# Substitutions in a nanobody against an FeS cluster biogenesis protein

The surface this binder covers combines aromatic side chains from a helix and a neighbouring strand with valines, loop glycines and a few charged residues. It belongs to an FeS cluster biogenesis domain-containing protein from Bacillaceae, and the binder is a 122-residue nanobody. All structures and outcomes here come from computed predictions, not measurements.

Target sequence: MEMRISEKAVELYKKEMDLVAGDALRLYVRVGGCGSGGFSVGVTKDEPSKKSFIKSKSGIRFFVEEEDFWYLNGMVIDFDEDLNYVTFDNPNLRDVENPNSN

Starting nanobody: ELQLVESGGGLVQAGGSLTVSCAASGRIFRIPYMEWSRQAPGKERELVAGITRGGLIMYADTVKGRFTISRDNAKNTLYLQMNSLKPEDTAMYYCAAYVLLDEETYELKQYWGQGTQVTVSG

The predicted pose of the binder on its target:
Amino acid sequence: MEMRISEKAVELYKKEMDLVAGDALRLYVRVGGCGSGGFSVGVTKDEPSKKSFIKSKSGIRFFVEEEDFWYLNGMVIDFDEDLNYVTFDNPNLRDVENPNSN
Amino acid sequence: ELQLVESGGGLVQAGGSLTVSCAASGRIFRIPYMEWSRQAPGKERELVAGITRGGLIMYADTVKGRFTISRDNAKNTLYLQMNSLKPEDTAMYYCAAYVLLDEETYELKQYWGQGTQVTVSG
Repeated sequence: MEMRISEKAVELYKKEMDLVAGDALRLYVRVGGCGSGGFSVGVTKDEPSKKSFIKSKSGIRFFVEEEDFWYLNGMVIDFDEDLNYVTFDNPNLRDVENPNSN
Repeated sequence: ELQLVESGGGLVQAGGSLTVSCAASGRIFRIPYMEWSRQAPGKERELVAGITRGGLIMYADTVKGRFTISRDNAKNTLYLQMNSLKPEDTAMYYCAAYVLLDEETYELKQYWGQGTQVTVSG
């Protein structure tokens, strides 16, 4: 399991979710908004289980539970300064989601 | 090695129902995600429905309310119950999965079935 989180993305989460040093933040798979039918990354305060993958950055423990590894493994979490929001990119998912793309 | 095999396709009248299934066999530690996609003649392949091991489900808007995806984690089998079938549901239906083969490495591999034909006549 690998995951990358930029420092700027961490700082946004700290501010928006009132995180303090030592807090844990779960990244998980959720269904998108009404009628979307797609998956997206959800974020919530929680505590990691024994089998979680944990990535600590800037004093925050970001973690993923095993049920979500398929979506989060290889995820790059960054911050788009032009659009002012967090971005999610995972090249590992393209083969499952669009096997015949050309 | 690991194989995904679809079955249950066939010819059905418009308004009818059909269930297709996909059995995974071989060396498997875990299958965190499975999906159904379909491809009709002259069209691009489209995602129909997906389901995680934990039971999170997504549907394409075109099938929502008519199709039900489910899975049996003990048998590593994926199902798609299709109700209120329409001629536009005619397609080859494909099973796909992300699979963990080994508990220690967590390496994910993708697998595809060869498809099962569903034909809906009016």

Residues are numbered sequentially along each chain, not by an antibody scheme. Each mutant changes one binder residue in the current lead, the best design so far.

## Tyr98Val

Problem: Tyr98 in CDR3 rests against target Trp70, Leu93 and Val96 and hydrogen-bonds to the backbone of Asn92. Does Tyr98Val compromise binding relative to the starting design?

Solution: Yes, it is predicted to, and tyrosine stays. The mutant has no reliable placement on the target, so its contacts cannot explain the loss.

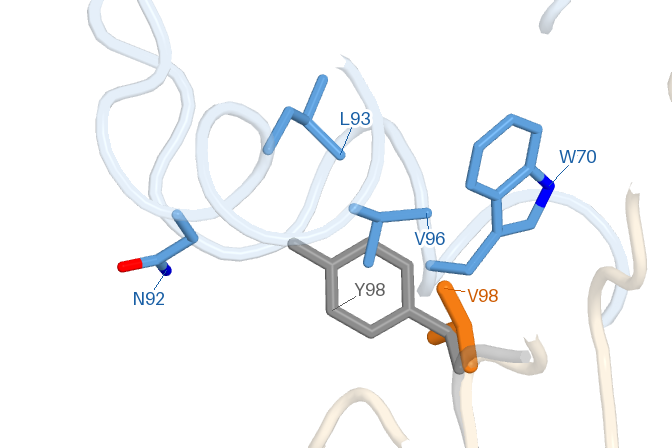
Tyr98Val is overlaid on the earlier pose, with the old side chain gray, the new one orange, and target Trp70, Asn92, Leu93 and Val96 blue. The close-ups each come from a single predicted structure, whose polar contacts are dashed; only those that persist from model to model count as bonds in the text.

## Pro32Leu

Problem: Pro32 in CDR1 touches target Trp70. How does Pro32Leu compare with the current lead?

Solution: It probably outperforms the lead, and replaces it. Leu32 still meets Trp70, perhaps covering the ring more fully. Elsewhere, binder Leu100 reaches target Glu66, binder Glu103 forms a salt bridge with target Lys51, and binder Leu108 moves from target Trp70 to Phe69. Binder Trp112 leaves target Val96.

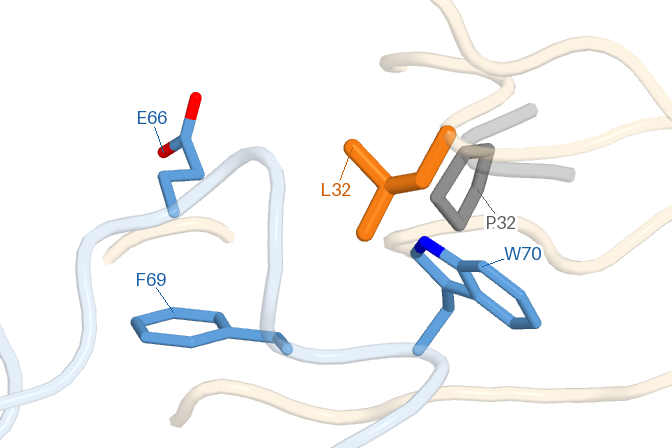
Pro32Leu appears with target Glu66, Phe69 and Trp70.

## Tyr98Leu

Problem: Binder Tyr98 now contacts target Trp70 and Val96. In which direction does Tyr98Leu shift affinity?

Solution: Downward; affinity likely drops sharply, and the lead stands. No dependable binding geometry emerges, which suggests that hydrophobicity alone is not enough here.

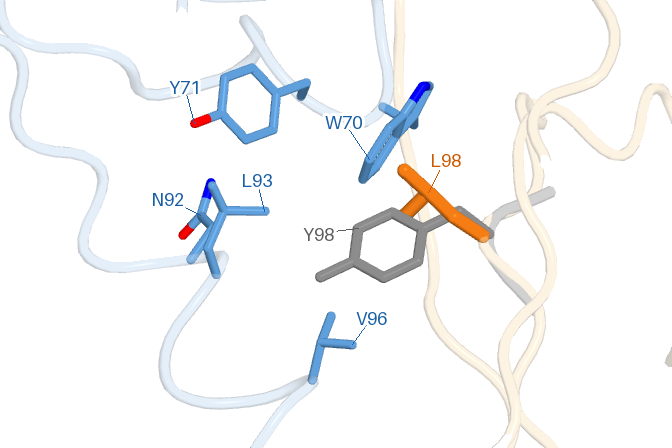
Tyr98Leu is overlaid on the earlier pose near target Trp70, Tyr71, Asn92, Leu93 and Val96.

## Leu32Gln

Problem: Leu32 in CDR1 lies against target Trp70. If we introduce Leu32Gln, does binding go down?

Solution: Yes, predicted binding falls steeply, so leucine stays. The mutant's position on the target is uncertain. A polar amide is presumably a poor replacement for hydrocarbon against this tryptophan.

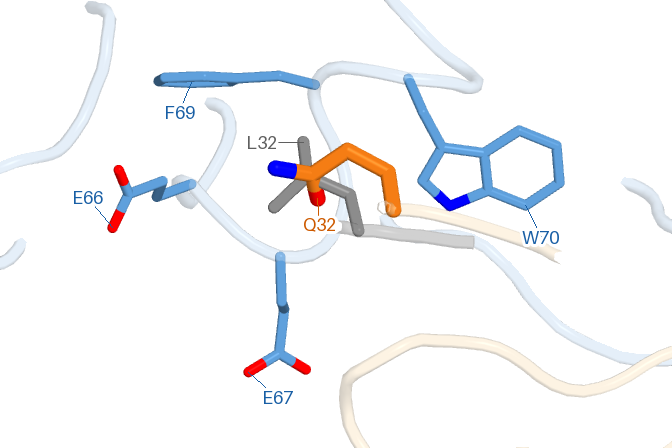
Leu32Gln appears with target Glu66, Glu67, Phe69 and Trp70.

## Leu32Ile

Problem: Leu32Ile replaces the same CDR1 partner of target Trp70 with its isomer. Is this likely to hurt the interaction?

Solution: Yes, it likely hurts a great deal, and leucine again stays. No convincing complex is modelled. Isoleucine branches closer to the backbone, so the position may demand leucine's shape as well as its nonpolar character.

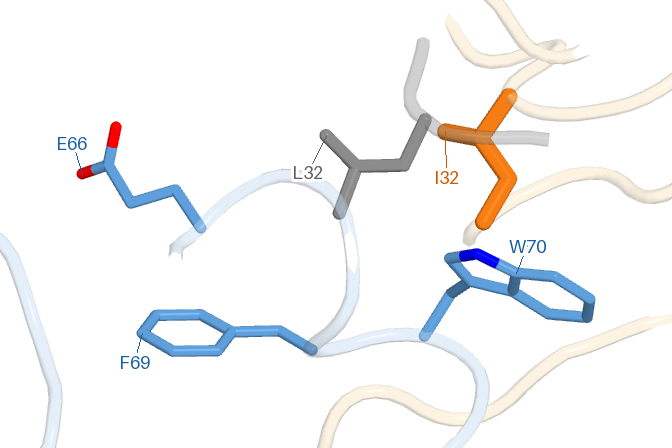
Leu32Ile appears with target Glu66, Phe69 and Trp70.

## Met58Val

Problem: Met58 in CDR2 covers target Gly37 and Phe39. Does Met58Val compromise binding relative to the current lead?

Solution: No, it is a predicted improvement and is carried forward. Val58 meets target Gly38 and Phe39, while binder Leu56 releases target Arg30 and Phe39. Glycines leave the target's backbone exposed, and a compact side chain may settle there more readily than flexible methionine.

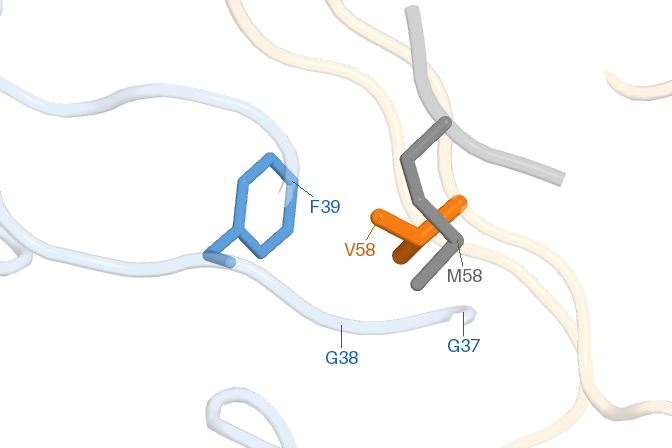
Met58Val appears with target Gly37, Gly38 and Phe39.

## Tyr106Lys

Problem: Tyr106 in CDR3 touches target Met1, Phe53 and Phe69 and hydrogen-bonds to the backbones of Lys51 and Ser52. How does Tyr106Lys compare with the current lead?

Solution: It probably does better, and becomes the lead. Lys106 keeps the nonpolar contacts and trades those hydrogen bonds for a backbone-to-backbone bond with target Met1. Its flexible hydrocarbon stem may lie along the rings while its charged tip stays in water.

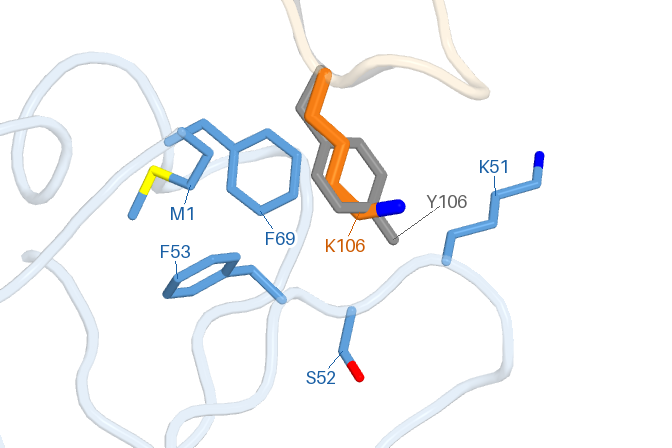
Tyr106Lys appears with target Met1, Lys51, Ser52, Phe53 and Phe69.

## Tyr98Phe

Problem: In this lead, binder Tyr98 touches target Trp70 and Leu93. Which way does Tyr98Phe, which removes the hydroxyl, shift affinity?

Solution: Neither way; affinity is likely about the same, and the lead stands. Phe98 keeps both contacts, suggesting that the hydroxyl adds little in this design.

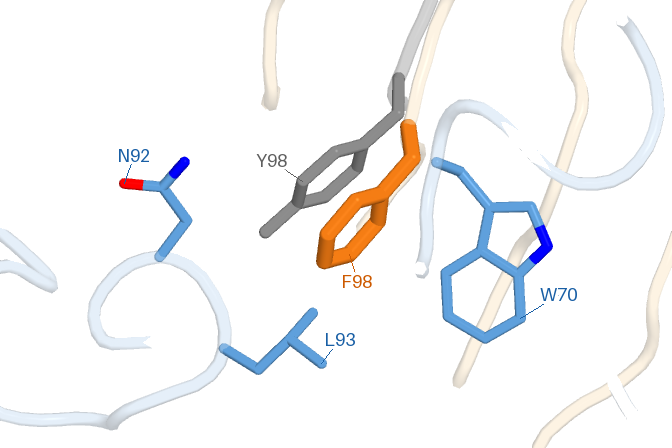
Tyr98Phe appears with target Trp70, Asn92 and Leu93.

## Leu56Asn

Problem: Leu56 in CDR2 leans on target Val31. If we introduce Leu56Asn, does binding go down?

Solution: Yes, it is expected to drop, so leucine remains. Asn56 still reaches Val31, and binder Arg45 gains a contact with target Val96. Valine's side chain offers an amide no hydrogen-bond partner, which may account for the loss.

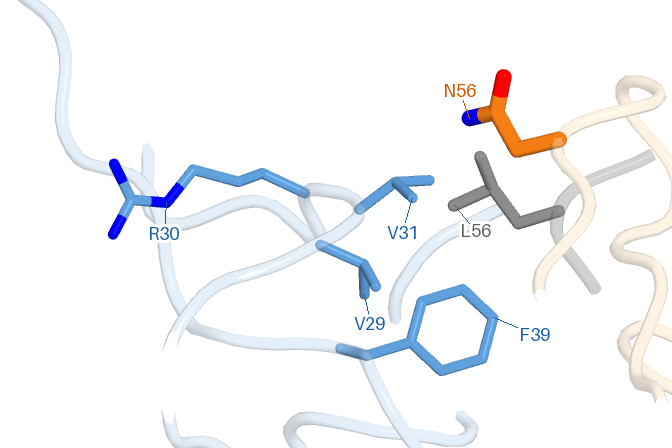
Leu56Asn appears with target Val29, Arg30, Val31 and Phe39.

## Tyr98Ile

Problem: Binder Tyr98 still sits against target Trp70 and Leu93. Is Tyr98Ile likely to hurt the interaction?

Solution: No, it is predicted to help, and this mutant becomes the lead. Ile98 retains only Trp70, so the contacts do not explain the gain. Isoleucine's shape may suit the site, but valine and leucine appear only in earlier backgrounds, so the surrounding substitutions could also matter.

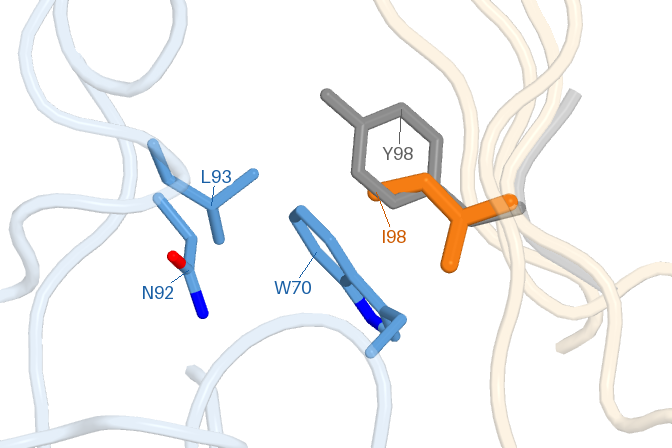
Tyr98Ile appears with target Trp70, Asn92 and Leu93.

## Tyr59His

Problem: Tyr59 in CDR2 makes no consistent contact with the target. Does Tyr59His compromise binding relative to the current lead?

Solution: No, predicted binding roughly matches that of the lead, which is retained. His59 also stays clear of the target, probably explaining the tolerance.

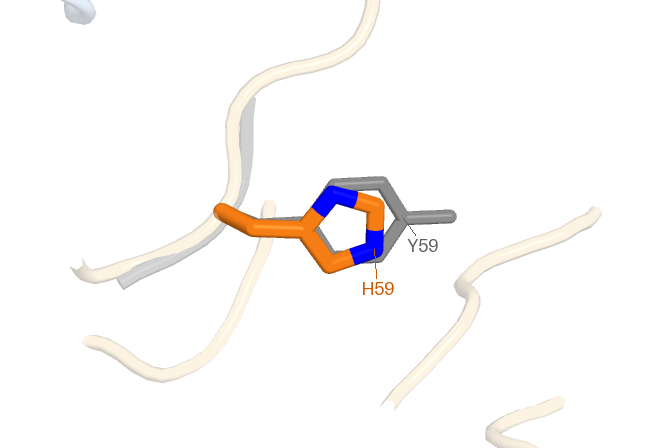
Tyr59His appears with no target residue close enough to draw.

## Lys106Leu

Problem: Lys106 in CDR3 lies along target Phe53 and Phe69 and shares a backbone hydrogen bond with Met1. How does Lys106Leu compare with the current lead?

Solution: It probably underperforms, so lysine stays. Leu106 preserves these interactions, and both it and binder Leu108 add packing against target Met1, but binder Glu103 loses its packing against target Lys51. The backbone bond alone therefore seems not to explain lysine's advantage; a partly exposed site may favor its charged tip.

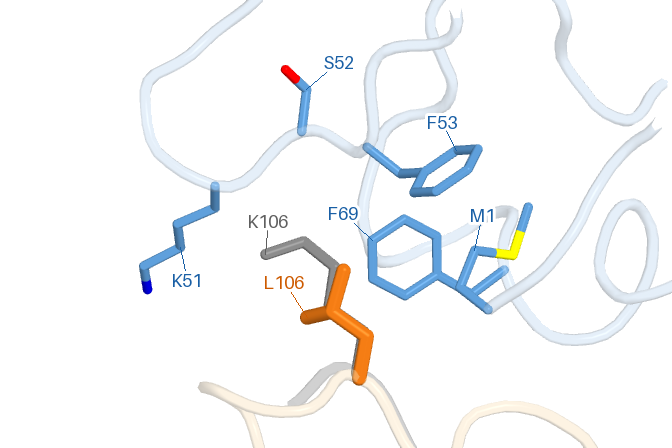
Lys106Leu appears with target Met1, Lys51, Ser52, Phe53 and Phe69.

## Leu101Ile

Problem: Leu101 in CDR3 has no regular partner on the target. In which direction does Leu101Ile shift affinity?

Solution: Neither; affinity likely holds steady, and the lead is kept. Ile101 has no partner either, probably making its branching unimportant. Binder Trp112 picks up target Asp95, while binder Leu47 loses target Val96.

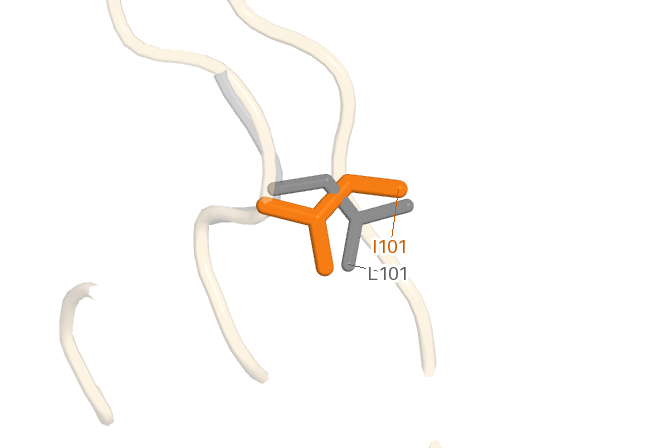
Leu101Ile appears without any nearby target residue.

## Gly50Val

Problem: Gly50 in CDR2 only grazes target Phe39. If we introduce Gly50Val, does binding go down?

Solution: Yes, modelled binding drops, and glycine stays. Val50 makes equally marginal contact, while binder Tyr33 and Thr52 both lose Phe39. Target Val96 exchanges binder Leu47 for Ile98. The added bulk may disturb how neighbouring side chains meet the phenylalanine.

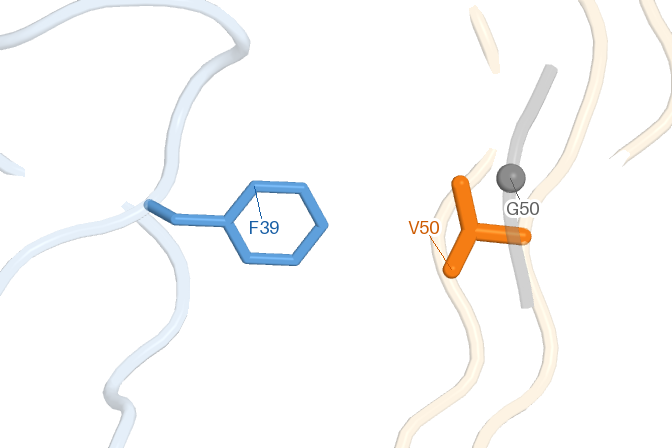
Gly50Val appears with target Phe39.

## Tyr33Leu

Problem: Tyr33 in CDR1 contacts both target Phe39 and Trp70. Is Tyr33Leu likely to hurt the interaction?

Solution: Yes, it likely hurts severely, so tyrosine remains. Leu33 still touches both rings. Binder Leu100 gains target Phe69, and binder Arg30 loses its packing against target Glu66. A broad, flat ring probably spans the two aromatics better than leucine can.

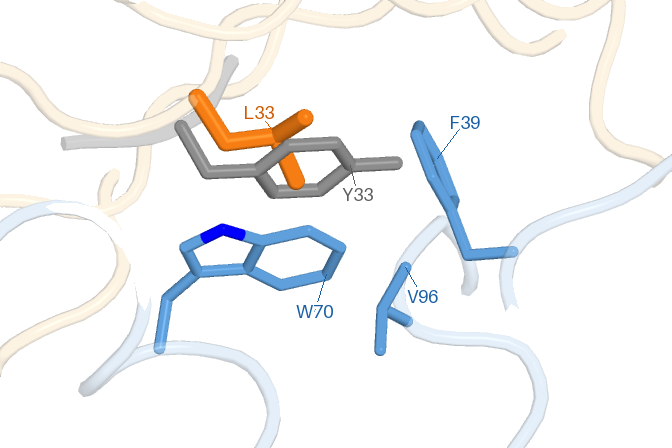
Tyr33Leu appears with target Phe39, Trp70 and Val96.

## Tyr33Arg

Problem: Tyr33Arg puts a positive charge where the CDR1 tyrosine meets target Phe39 and Trp70. Does it compromise binding relative to the current lead?

Solution: Yes, the predicted loss is large, and the lead stands. The nanobody is modelled in a different pose, with Arg33 touching target Tyr85 and hydrogen-bonding to the backbone of target Leu83. The original aromatic patch seems to accommodate arginine poorly.

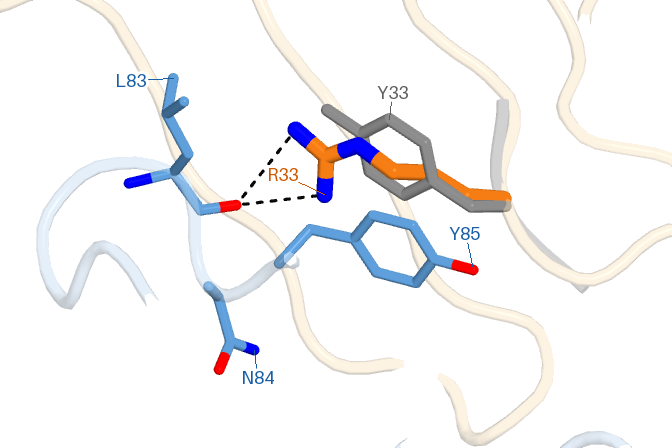
Tyr33Arg appears near target Leu83, Asn84 and Tyr85, with the earlier binder overlaid on the mutant's pose.

## Leu108Gln

Problem: Leu108 in CDR3 rests on target Phe69 and Asn73. How does Leu108Gln compare with the current lead?

Solution: It probably underperforms, and leucine is kept. Gln108 retains both contacts and adds a hydrogen bond to the backbone of target Trp70, but binder Lys106 loses its backbone bond to target Met1. The new bond may not repay that loss and the cost of taking an amide out of water.

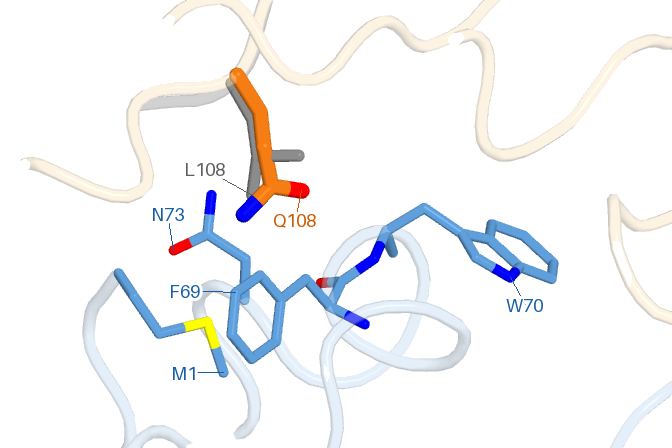
Leu108Gln appears with target Met1, Phe69, Trp70 and Asn73.

## Pro32Leu/Met58Val/Tyr98Ile/Tyr106Lys

The best design overall carries these four substitutions. It is predicted to bind far better than the starting nanobody, and its interface is modelled with confidence.

Final nanobody: ELQLVESGGGLVQAGGSLTVSCAASGRIFRILYMEWSRQAPGKERELVAGITRGGLIVYADTVKGRFTISRDNAKNTLYLQMNSLKPEDTAMYYCAAIVLLDEETKELKQYWGQGTQVTVSG

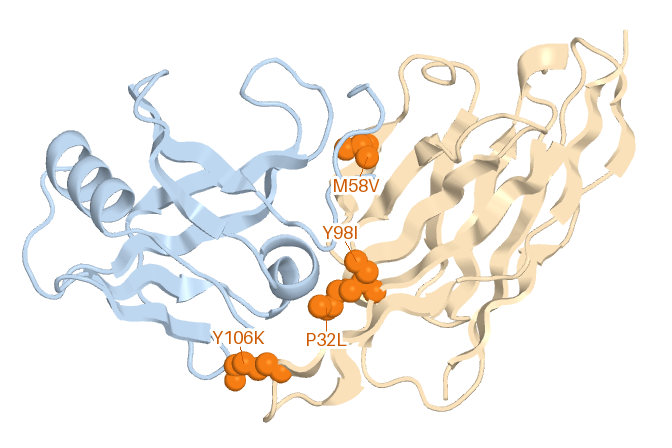
The whole complex shows the target in pale blue and the binder in pale orange, with the Pro32Leu/Met58Val/Tyr98Ile/Tyr106Lys side chains as orange spheres.

## What this target wants from a binder

The predictions favor closely fitted nonpolar packing around target Trp70 and Phe39. Binder Leu32, Tyr33 and Ile98 meet the tryptophan, Tyr33 and Val58 meet the phenylalanine, and Thr52 touches both. The preferred side chains are leucine at 32, an aromatic ring at 33, compact valine at 58 and, in this background, isoleucine at 98.

Around that core, they favor binder Leu56 against target Val31, binder Leu108 against target Phe69, and binder Lys106 along target Phe53 and Phe69. Salt bridges join binder Arg30 to target Glu66 and binder Glu103 to target Lys51, although each of these binder residues also lies near a like charge and no mutant tests them directly.

The predictions disfavor amides at binder positions 32, 56 and 108, isoleucine at 32, leucine or arginine at 33, added bulk at 50, and leucine at 106. Valine and leucine at 98 also fare poorly in the backgrounds tried, while the substitutions at 59 and 101, away from the target, make little difference. Overall, the predictions reward the shape and chemistry of a contact more than the addition of new contacts.